Replacements in a minibinder against a bacterial thioesterase

The starting design is a 65-residue minibinder that lays its first strand alongside a strand of its target, a thioesterase from a Deltaproteobacteria bacterium.

Starting design: NKGELKIILIFYKPEGSLEEFKKEMRERFKEILKERGLDFDDFDMRIIPPDEEGFYAPAAIKKKN

Target: MGIVHHANYLRFCENARIVWLETHDKSYPEWLAMGLHFAVTHAELDFRLPARFDDDLEITTWLEWVRGASLAMAYRIECQGVLLLTGRTEHASINGEGRVRRLPKEDRVRLRKLARPDSGRSLPDGR

This is the structural model for those sequences.
Amino acid sequence: MGIVHHANYLRFCENARIVWLETHDKSYPEWLAMGLHFAVTHAELDFRLPARFDDDLEITTWLEWVRGASLAMAYRIECQGVLLLTGRTEHASINGEGRVRRLPKEDRVRLRKLARPDSGRSLPDGR
Amino acid sequence: NKGELKIILIFYKPEGSLEEFKKEMRERFKEILKERGLDFDDFDMRIIPPDEEGFYAPAAIKKKN
């Protein structure tokens, strides 16, 4: 009975991030319509326990911080209350030419109100 | 919610048709959510494209209010 290949966890995190943006912020298409998109500049995964095929995974995602031209997302993946993985990704806001561009002020203000300065690595609740 | 998102995801490779797979996953998410005291009608199901080995990752996501 197989385990989930490591590369798939990044796919899970990406899906959660897409949904997070749709839920709490602007979707990727909406950002793109403003001439911006987010490029991953750093990714970290801490594998505690393997996920197996057919597991019911609960993925928790939040914004860790936002800066002038970058932001960080954090992730926790659990199964039946057991922590399987923590992760974080960092992203730069870039334009269609691949150049780093600052986020508009109003978006930075909104995103800062949503940020939870918890990288997930410290695991403040131990879950 | 203060900037937190929770989703439920299953990593699975279907053996039947895609339509049979979607029906099976919908019923499974209904059961999973019911066990947690939640109503599937409050959720959307999203299926990302499969990986090169044919594994899908259907997810249940709470509807935007």
């Amino acid at each position: 009975m197989g385990i989930v290949h490591h590369a798939n966890y990044l796919r899970f995190c990406e899906n959660a991030r897409i949904v997070w943006l749709e839920t709490h912020d602007k979707s990727y298409p909406e950002w793109l319509a403003m001439g911006l998109h987010f490029a991953v500049t750093h990714a970290e995964l801490d594998f505690r326990l393997p996920a197996r095929f057919d597991d019911d995974l609960e993925i928790t995602t939040w914004l860790e911080w936002v800066r002038g031209a970058s932001l960080a997302m954090a992730y926790r993946i659990e199964c039946q209350g057991v922590l399987l993985l923590t992760g974080r990704t960092e992203h730069a806001s870039i334009n269609g030419e691949g150049r780093v561009r600052r986020l508009p002020k109003e978006d930075r203000v909104r995103l800062r109100k949503l940020a939870r300065p918890d990288s997930g690595r410290s695991l403040p609740d131990g879950r | 919610n203060k900037g937190e998102l929770k989703i439920i995801l299953i990593f699975y490779k279907p053996e039947g048709s895609l339509e049979e797979f979607k029906k099976e996953m919908r019923e499974r998410f209904k059961e999973i959510l019911k066990e947690r005291g939640l109503d599937f009608d409050d959720f959307d199901m999203r299926i990302i494209p499969p990986d090169e080995e044919g594994f899908y990752a259907p997810a249940a996501i709470k509807k935007k209010n």

Binder residues L5, I7 and L9 form backbone hydrogen bonds with target T61, I59 and L57, while their side chains rest against a target helix. The binder's second and third strands also meet that helix, and its first helix reaches an acidic loop containing target D54 and D56. Target residues are always labelled as such, and all others belong to the binder.

All structures are computed rather than measured, as are the outcomes, which come from comparing modelled interfaces. Each step modifies the best design so far, called the parent, and is judged against it.

1. What does R46E, in the second strand, do? Prediction: Affinity decreases. R46 rests on target V19 and forms a salt bridge with target E22. Glutamate instead puts a negative charge beside that acid, so repulsion is a likely cause. Elsewhere, A57 loses contact with target F12, and K64 moves its hydrogen bond from the backbone of target E22 to that of target T23. The parent is kept.

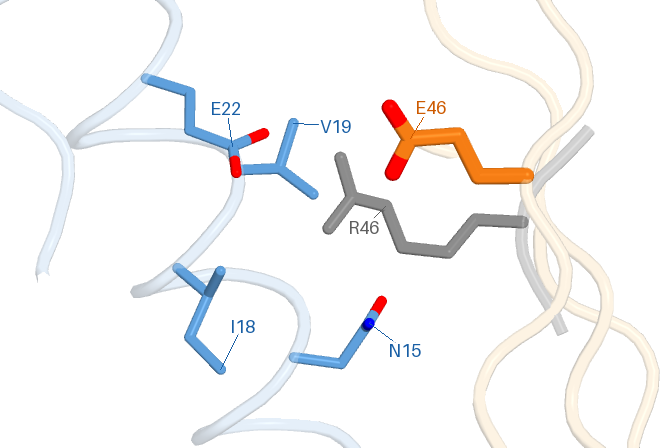
R46E near target N15, I18, V19 and E22, with the old side chain in gray, the new one in orange and target residues in blue. The close-ups each come from a single predicted structure, whose polar contacts are dashed; some don't hold up in repeat predictions, and the text doesn't count them.

2. How does R46P fare at the same position? Prediction: It lowers predicted affinity. Proline keeps neither of arginine's contacts, with target V19 or E22, and finds no lasting substitute. It also lacks a backbone amide hydrogen and restricts the chain's shape, so the cost may lie in a distorted second strand. R46 stays.

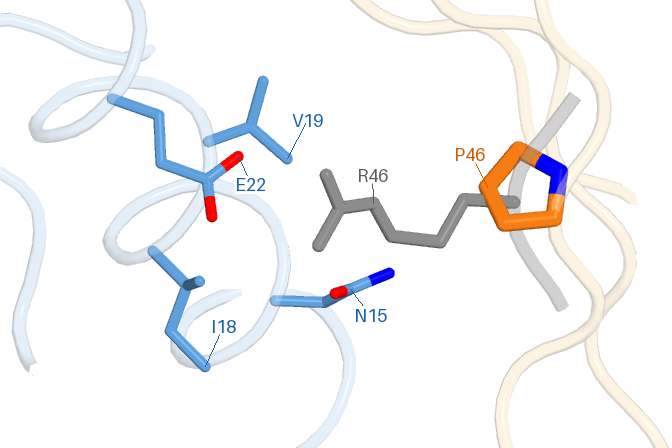
R46P with target N15, I18, V19 and E22.

3. What follows from I8V+D51G+I61L? Prediction: Affinity decreases sharply. In the parent, first-strand I8 only grazes target L57, loop residue D51 brushes target N8 and R11, and third-strand I61 lies against target V19. The variant cannot be placed reliably on the target. These modest contacts do not explain so large a loss, and no single replacement can be blamed. All three are dropped.

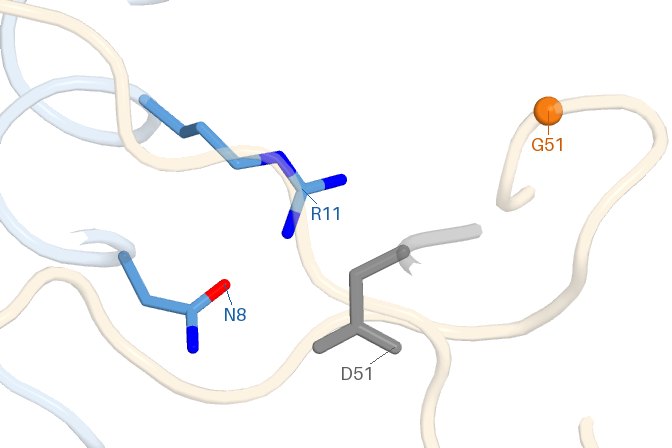
D51G beside target N8 and R11.

4. What is the effect of R28E, in the first helix? Prediction: A large decrease in modelled affinity follows. R28 forms salt bridges with target D54 and D56, and also lies against target D54 and hydrogen-bonds to its backbone. No dependable binding arrangement emerges for the variant. Glutamate would give up those salt bridges and face two like charges, which plausibly accounts for the loss. The parent stands.

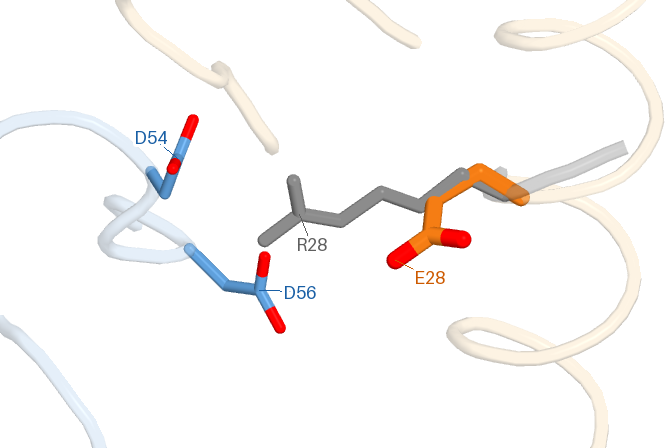
R28E with target D54 and D56.

5. And what of the uncharged R28V? Prediction: Affinity again falls steeply, and the binder's placement is uncertain. Valine brings no negative charge, so repulsion alone cannot explain both results at this position. The likelier reading is that arginine's reach, charge and hydrogen bonding anchor the helix to the target's acidic loop. R28 is retained.

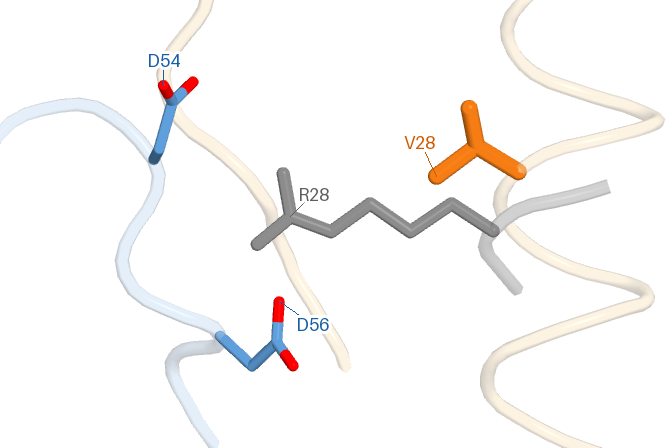
R28V with target D54 and D56.

6. What happens with A57S, in the third strand? Prediction: Expected affinity decreases. Alanine's methyl group sits against the ring of target F12, whereas serine makes only glancing contact with target F12 and N15. A hydroxyl is costly to shield from water without a good hydrogen-bond partner, which may make it a poor fit beside this ring. Alanine remains.

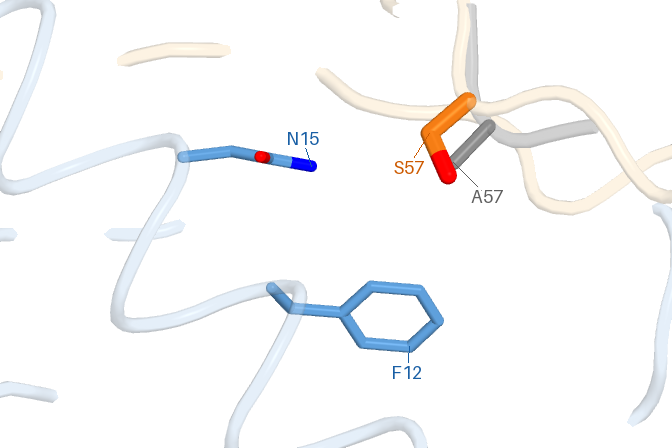
A57S next to target F12 and N15.

7. How does R46L compare with the parent? Prediction: Affinity is about the same. Leucine gives up the salt bridge with target E22 and only skims target V19. That bridge therefore seems dispensable, and the losses in steps 1 and 2 more probably reflect charge repulsion and proline's effect on a strand. With no gain, the parent keeps R46.

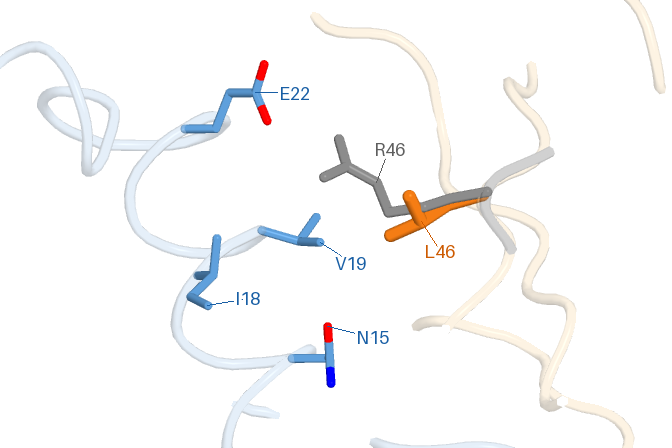
R46L among target N15, I18, V19 and E22.

8. What comes of F11H+D51A+F55Q? Prediction: Computed affinity drops a long way. In the parent, first-strand F11 nestles among target V4, N8, F12 and F53, loop residue F55 also leans on target F53, and D51 lies at the fringe of target N8 and R11. The variant has no trustworthy placement. Making two aromatic contacts more polar could matter, as could altering position 51, but this step cannot separate them. None is adopted.

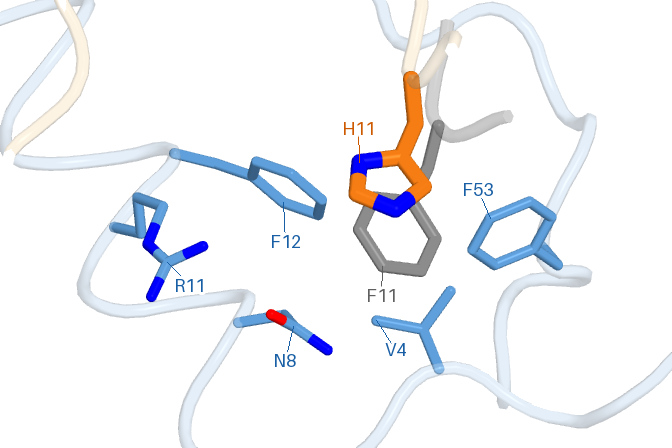
F11H surrounded by target V4, N8, R11, F12 and F53.

9. Does I61R, in the third strand, change anything? Prediction: Affinity decreases. Like isoleucine, arginine touches target V19, and it adds a salt bridge with target E22, while L5 gains contact with target T23. The contacts do not explain the decrease, though crowding a second positive charge near R46 is one possibility. An added salt bridge need not help, and I61 stays.

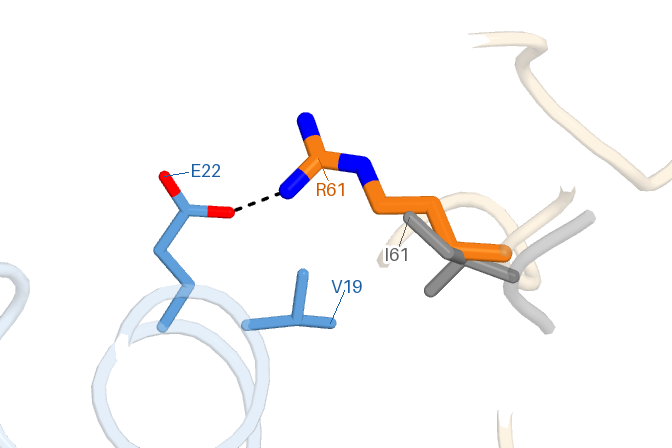
I61R beside target V19 and E22.

10. Where does F11E+Y12E+D51N lead? Prediction: Affinity holds roughly steady. E11 keeps contact with target F12 and forms a salt bridge with target R11, but loses phenylalanine's contacts with target V4, N8 and F53 and its backbone hydrogen bond to target D54. E12 loses tyrosine's contact with target D54, and N51 settles against target R11. Among other shifts, I10 moves from target D54 to target D56, R36 forms a salt bridge with the latter, and R28 loses its hydrogen bond to the target backbone. Gains and losses may cancel. The parent is unchanged.

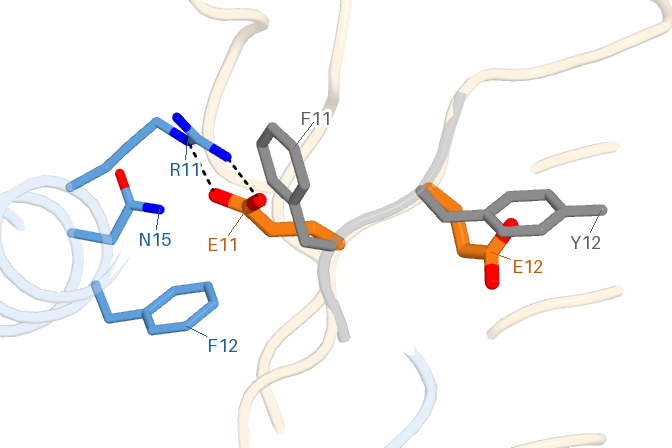
F11E and Y12E with target R11, F12 and N15.

11. What does the loop replacement F55G do? Prediction: Modelled affinity goes down. The ring of F55 lies against target F53, and glycine has no side chain to take its place. K13 picks up a contact with target F53, apparently without making up for the lost aromatic packing or for a more flexible loop. F55 is kept.

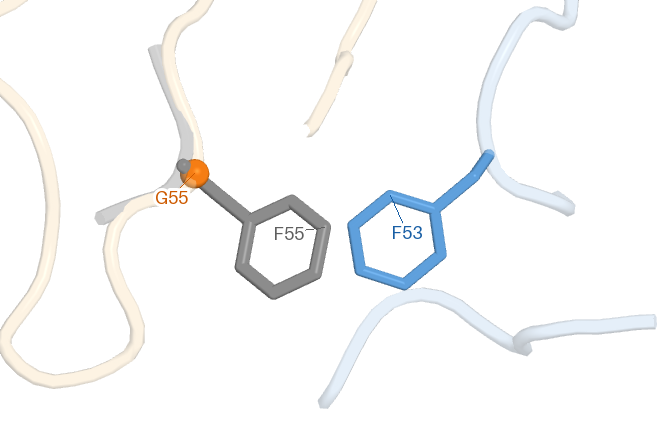
F55G beside target F53.

12. How does F11H behave on its own? Prediction: There is little change in expected affinity. Histidine preserves the contacts with target V4, N8, F12 and F53, along with the backbone hydrogen bond to target D54. A more polar ring seems acceptable here, which suggests that the loss in step 8 involved D51A, F55Q or the combination. F11H is not carried forward.

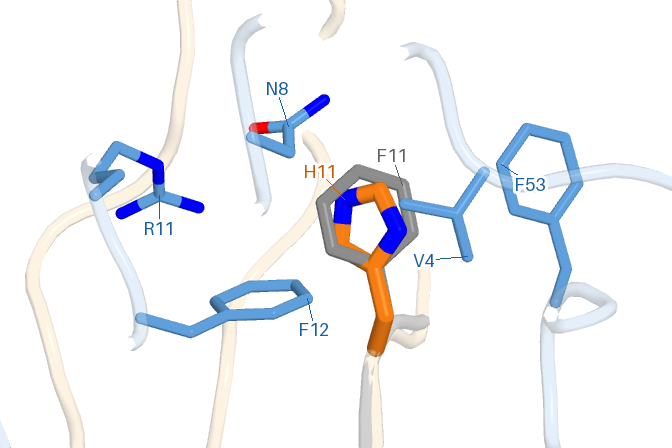
F11H with target V4, N8, R11, F12 and F53.

13. What about I48L, in the second strand? Prediction: Affinity stays about level. Isoleucine and leucine both rest on target N15. They are equally large and similarly nonpolar, and the site appears indifferent to where the side chain branches. The parent continues as it is.

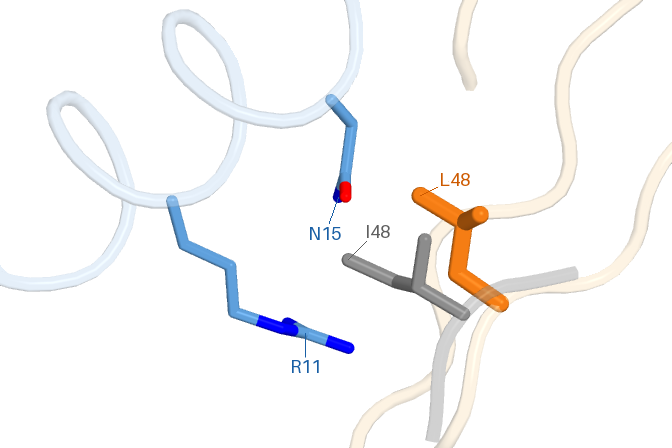
I48L near target R11 and N15.

14. What results from D51E? Prediction: Affinity decreases greatly. D51 makes only slight contact with target N8 and R11, and glutamate keeps its charge while adding one methylene group, yet the variant has no reliable position on the target. The contacts do not account for this. A short polar side chain may help shape the loop, which would fit the tolerance of asparagine in step 10 and the losses in the combinations containing glycine or alanine. D51 stays.

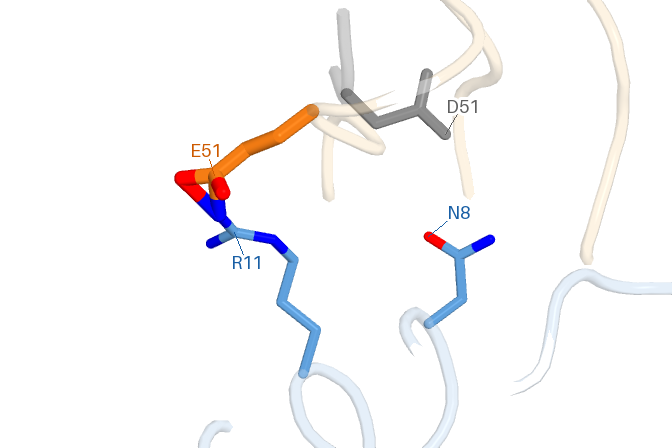
D51E beside target N8 and R11.

15. How does the design respond to Y12K, in the first strand? Prediction: Affinity increases. Tyrosine lies against target D54, and lysine keeps that contact while adding a salt bridge to the same residue. A positive charge probably suits this acidic loop, which R28 already engages. The Y12K variant becomes the parent.

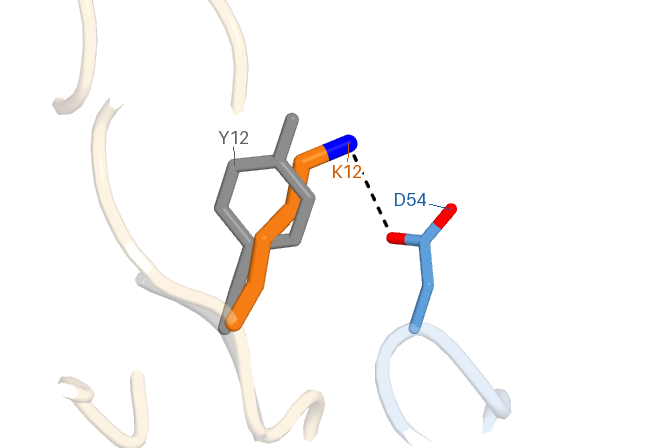
Y12K next to target D54.

16. What does L5Q do at the other end of that strand? Prediction: It raises predicted affinity. Leucine contacts target A16, V19 and W20. Glutamine gives up target A16 but keeps the other two, reaches target T23, and hydrogen-bonds to target T23 and H24. The backbone pairing with target T61 persists. The gain likely comes from a side chain whose stem can pack while its amide finds polar partners. L5Q joins Y12K in the parent.

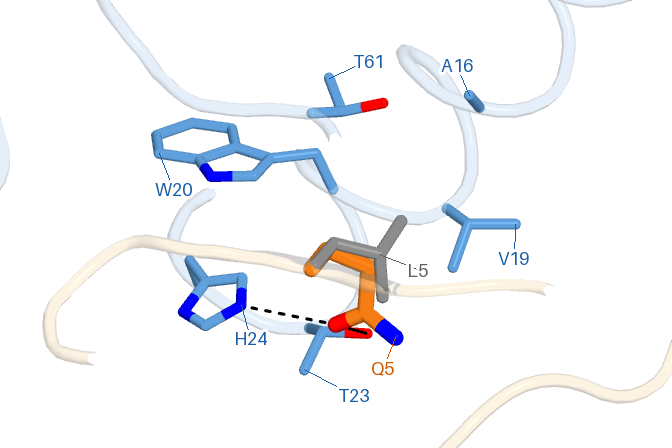
L5Q among target A16, V19, W20, T23, H24 and T61.

17. What is the effect of the neighbouring K6D? Prediction: Computed affinity falls sharply. In the current parent, K6 forms a salt bridge with target E58 and lies across target T60. The variant cannot be positioned with confidence. Aspartate is shorter and would present a like charge to target E58, which may unsettle the pairing of the two strands. K6 is retained.

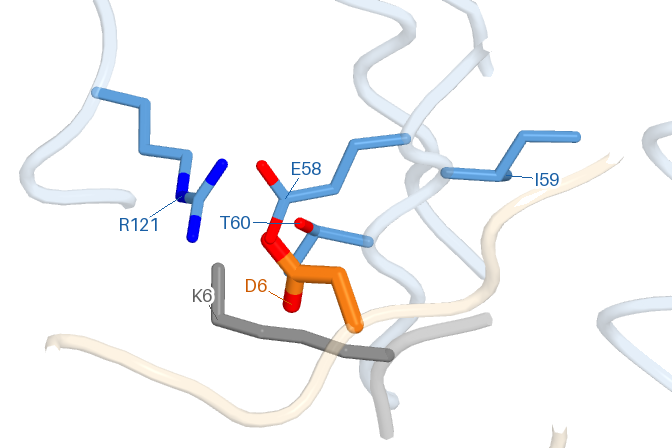
K6D with target E58, I59, T60 and R121.

18. How does K6N+L9V+D51A fare? Prediction: The decrease in affinity is large, and no convincing arrangement of the complex emerges. Asparagine cannot reproduce the salt bridge from K6 to target E58. Valine has less reach than L9, which touches target F12 and I59, and alanine removes the acidic group of D51 near target N8 and R11. Any of these could contribute, and their shares are unknown. The parent stands.

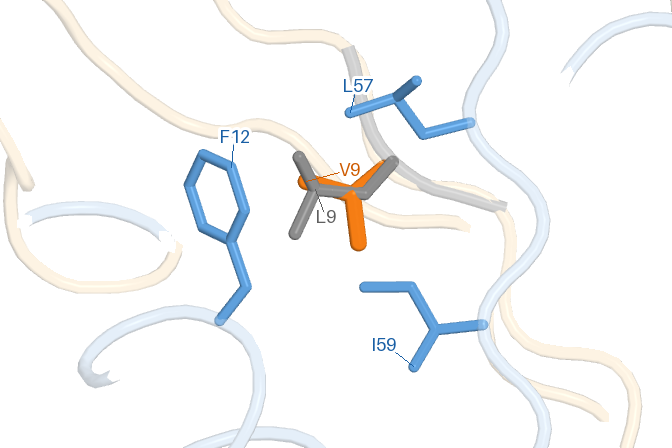
L9V near target F12, L57 and I59.

19. What happens with F11E+I48F+P58N, one replacement in each strand? Prediction: Affinity increases. E11 gives up phenylalanine's contacts with target V4, F53 and D54, but stays on target F12, hydrogen-bonds to target N8 and forms a salt bridge with target R11. F48 extends isoleucine's contact with target N15 to target I18. Where proline had no lasting contact, N58 touches target F12 and hydrogen-bonds to target N15. Elsewhere, I8, Y56 and K62 gain contacts, while Q5 loses its hydrogen bond to target T23, and target D54 loses its contact with I10 and its salt bridge with K12. Fuller coverage of the target helix may explain the gain, but no one replacement can be credited. All three are carried forward.

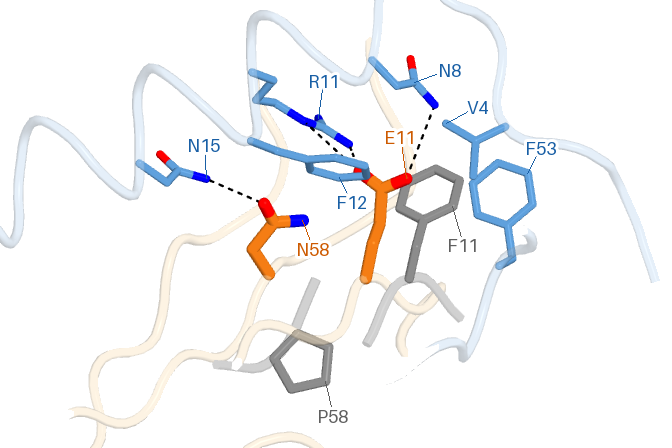
F11E and P58N with target V4, N8, R11, F12, N15 and F53.

The best design overall is L5Q+F11E+Y12K+I48F+P58N. Its predicted affinity is far higher than that of the starting design, and its interface is modelled with confidence.

Final design: NKGEQKIILIEKKPEGSLEEFKKEMRERFKEILKERGLDFDDFDMRIFPPDEEGFYANAAIKKKN

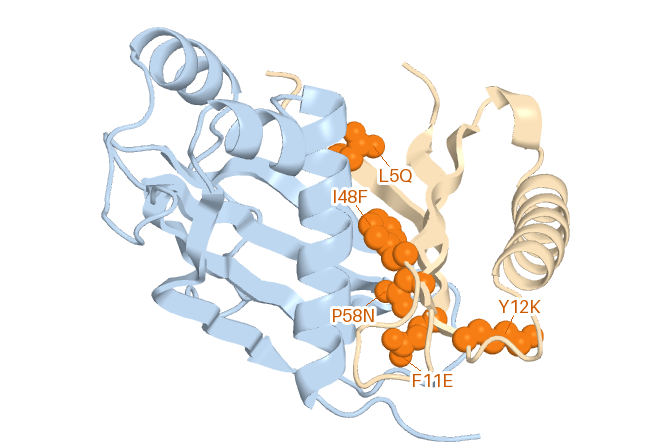
The final complex, with the target in pale blue, the binder in pale orange and the side chains that differ from the start as orange spheres.

The predictions favor a binder whose first strand pairs with target L57, I59 and T61, with nonpolar side chains at positions 7 and 9 covering target F12, A16 and I59. At position 5 they prefer glutamine, which can both pack and hydrogen-bond, to leucine. They also favor long, positive side chains facing the target's acids: K6 at target E58, and R28 and K12 at target D54, although the K12 salt bridge is absent from the final model.

Along the target helix, the favored set is glutamate at 11, phenylalanine at 48 and asparagine at 58, supported only as a group. In the starting design, position 46 accepts arginine or leucine, while F55, A57 and I61 do better than glycine, serine and arginine respectively. Position 51 appears to need a short polar side chain, with aspartate the safest choice. The predictions argue against acidic residues at 6, 28 or 46, where they face target acids, against proline at 46 in the second strand, and against trading R28 for a short nonpolar side chain.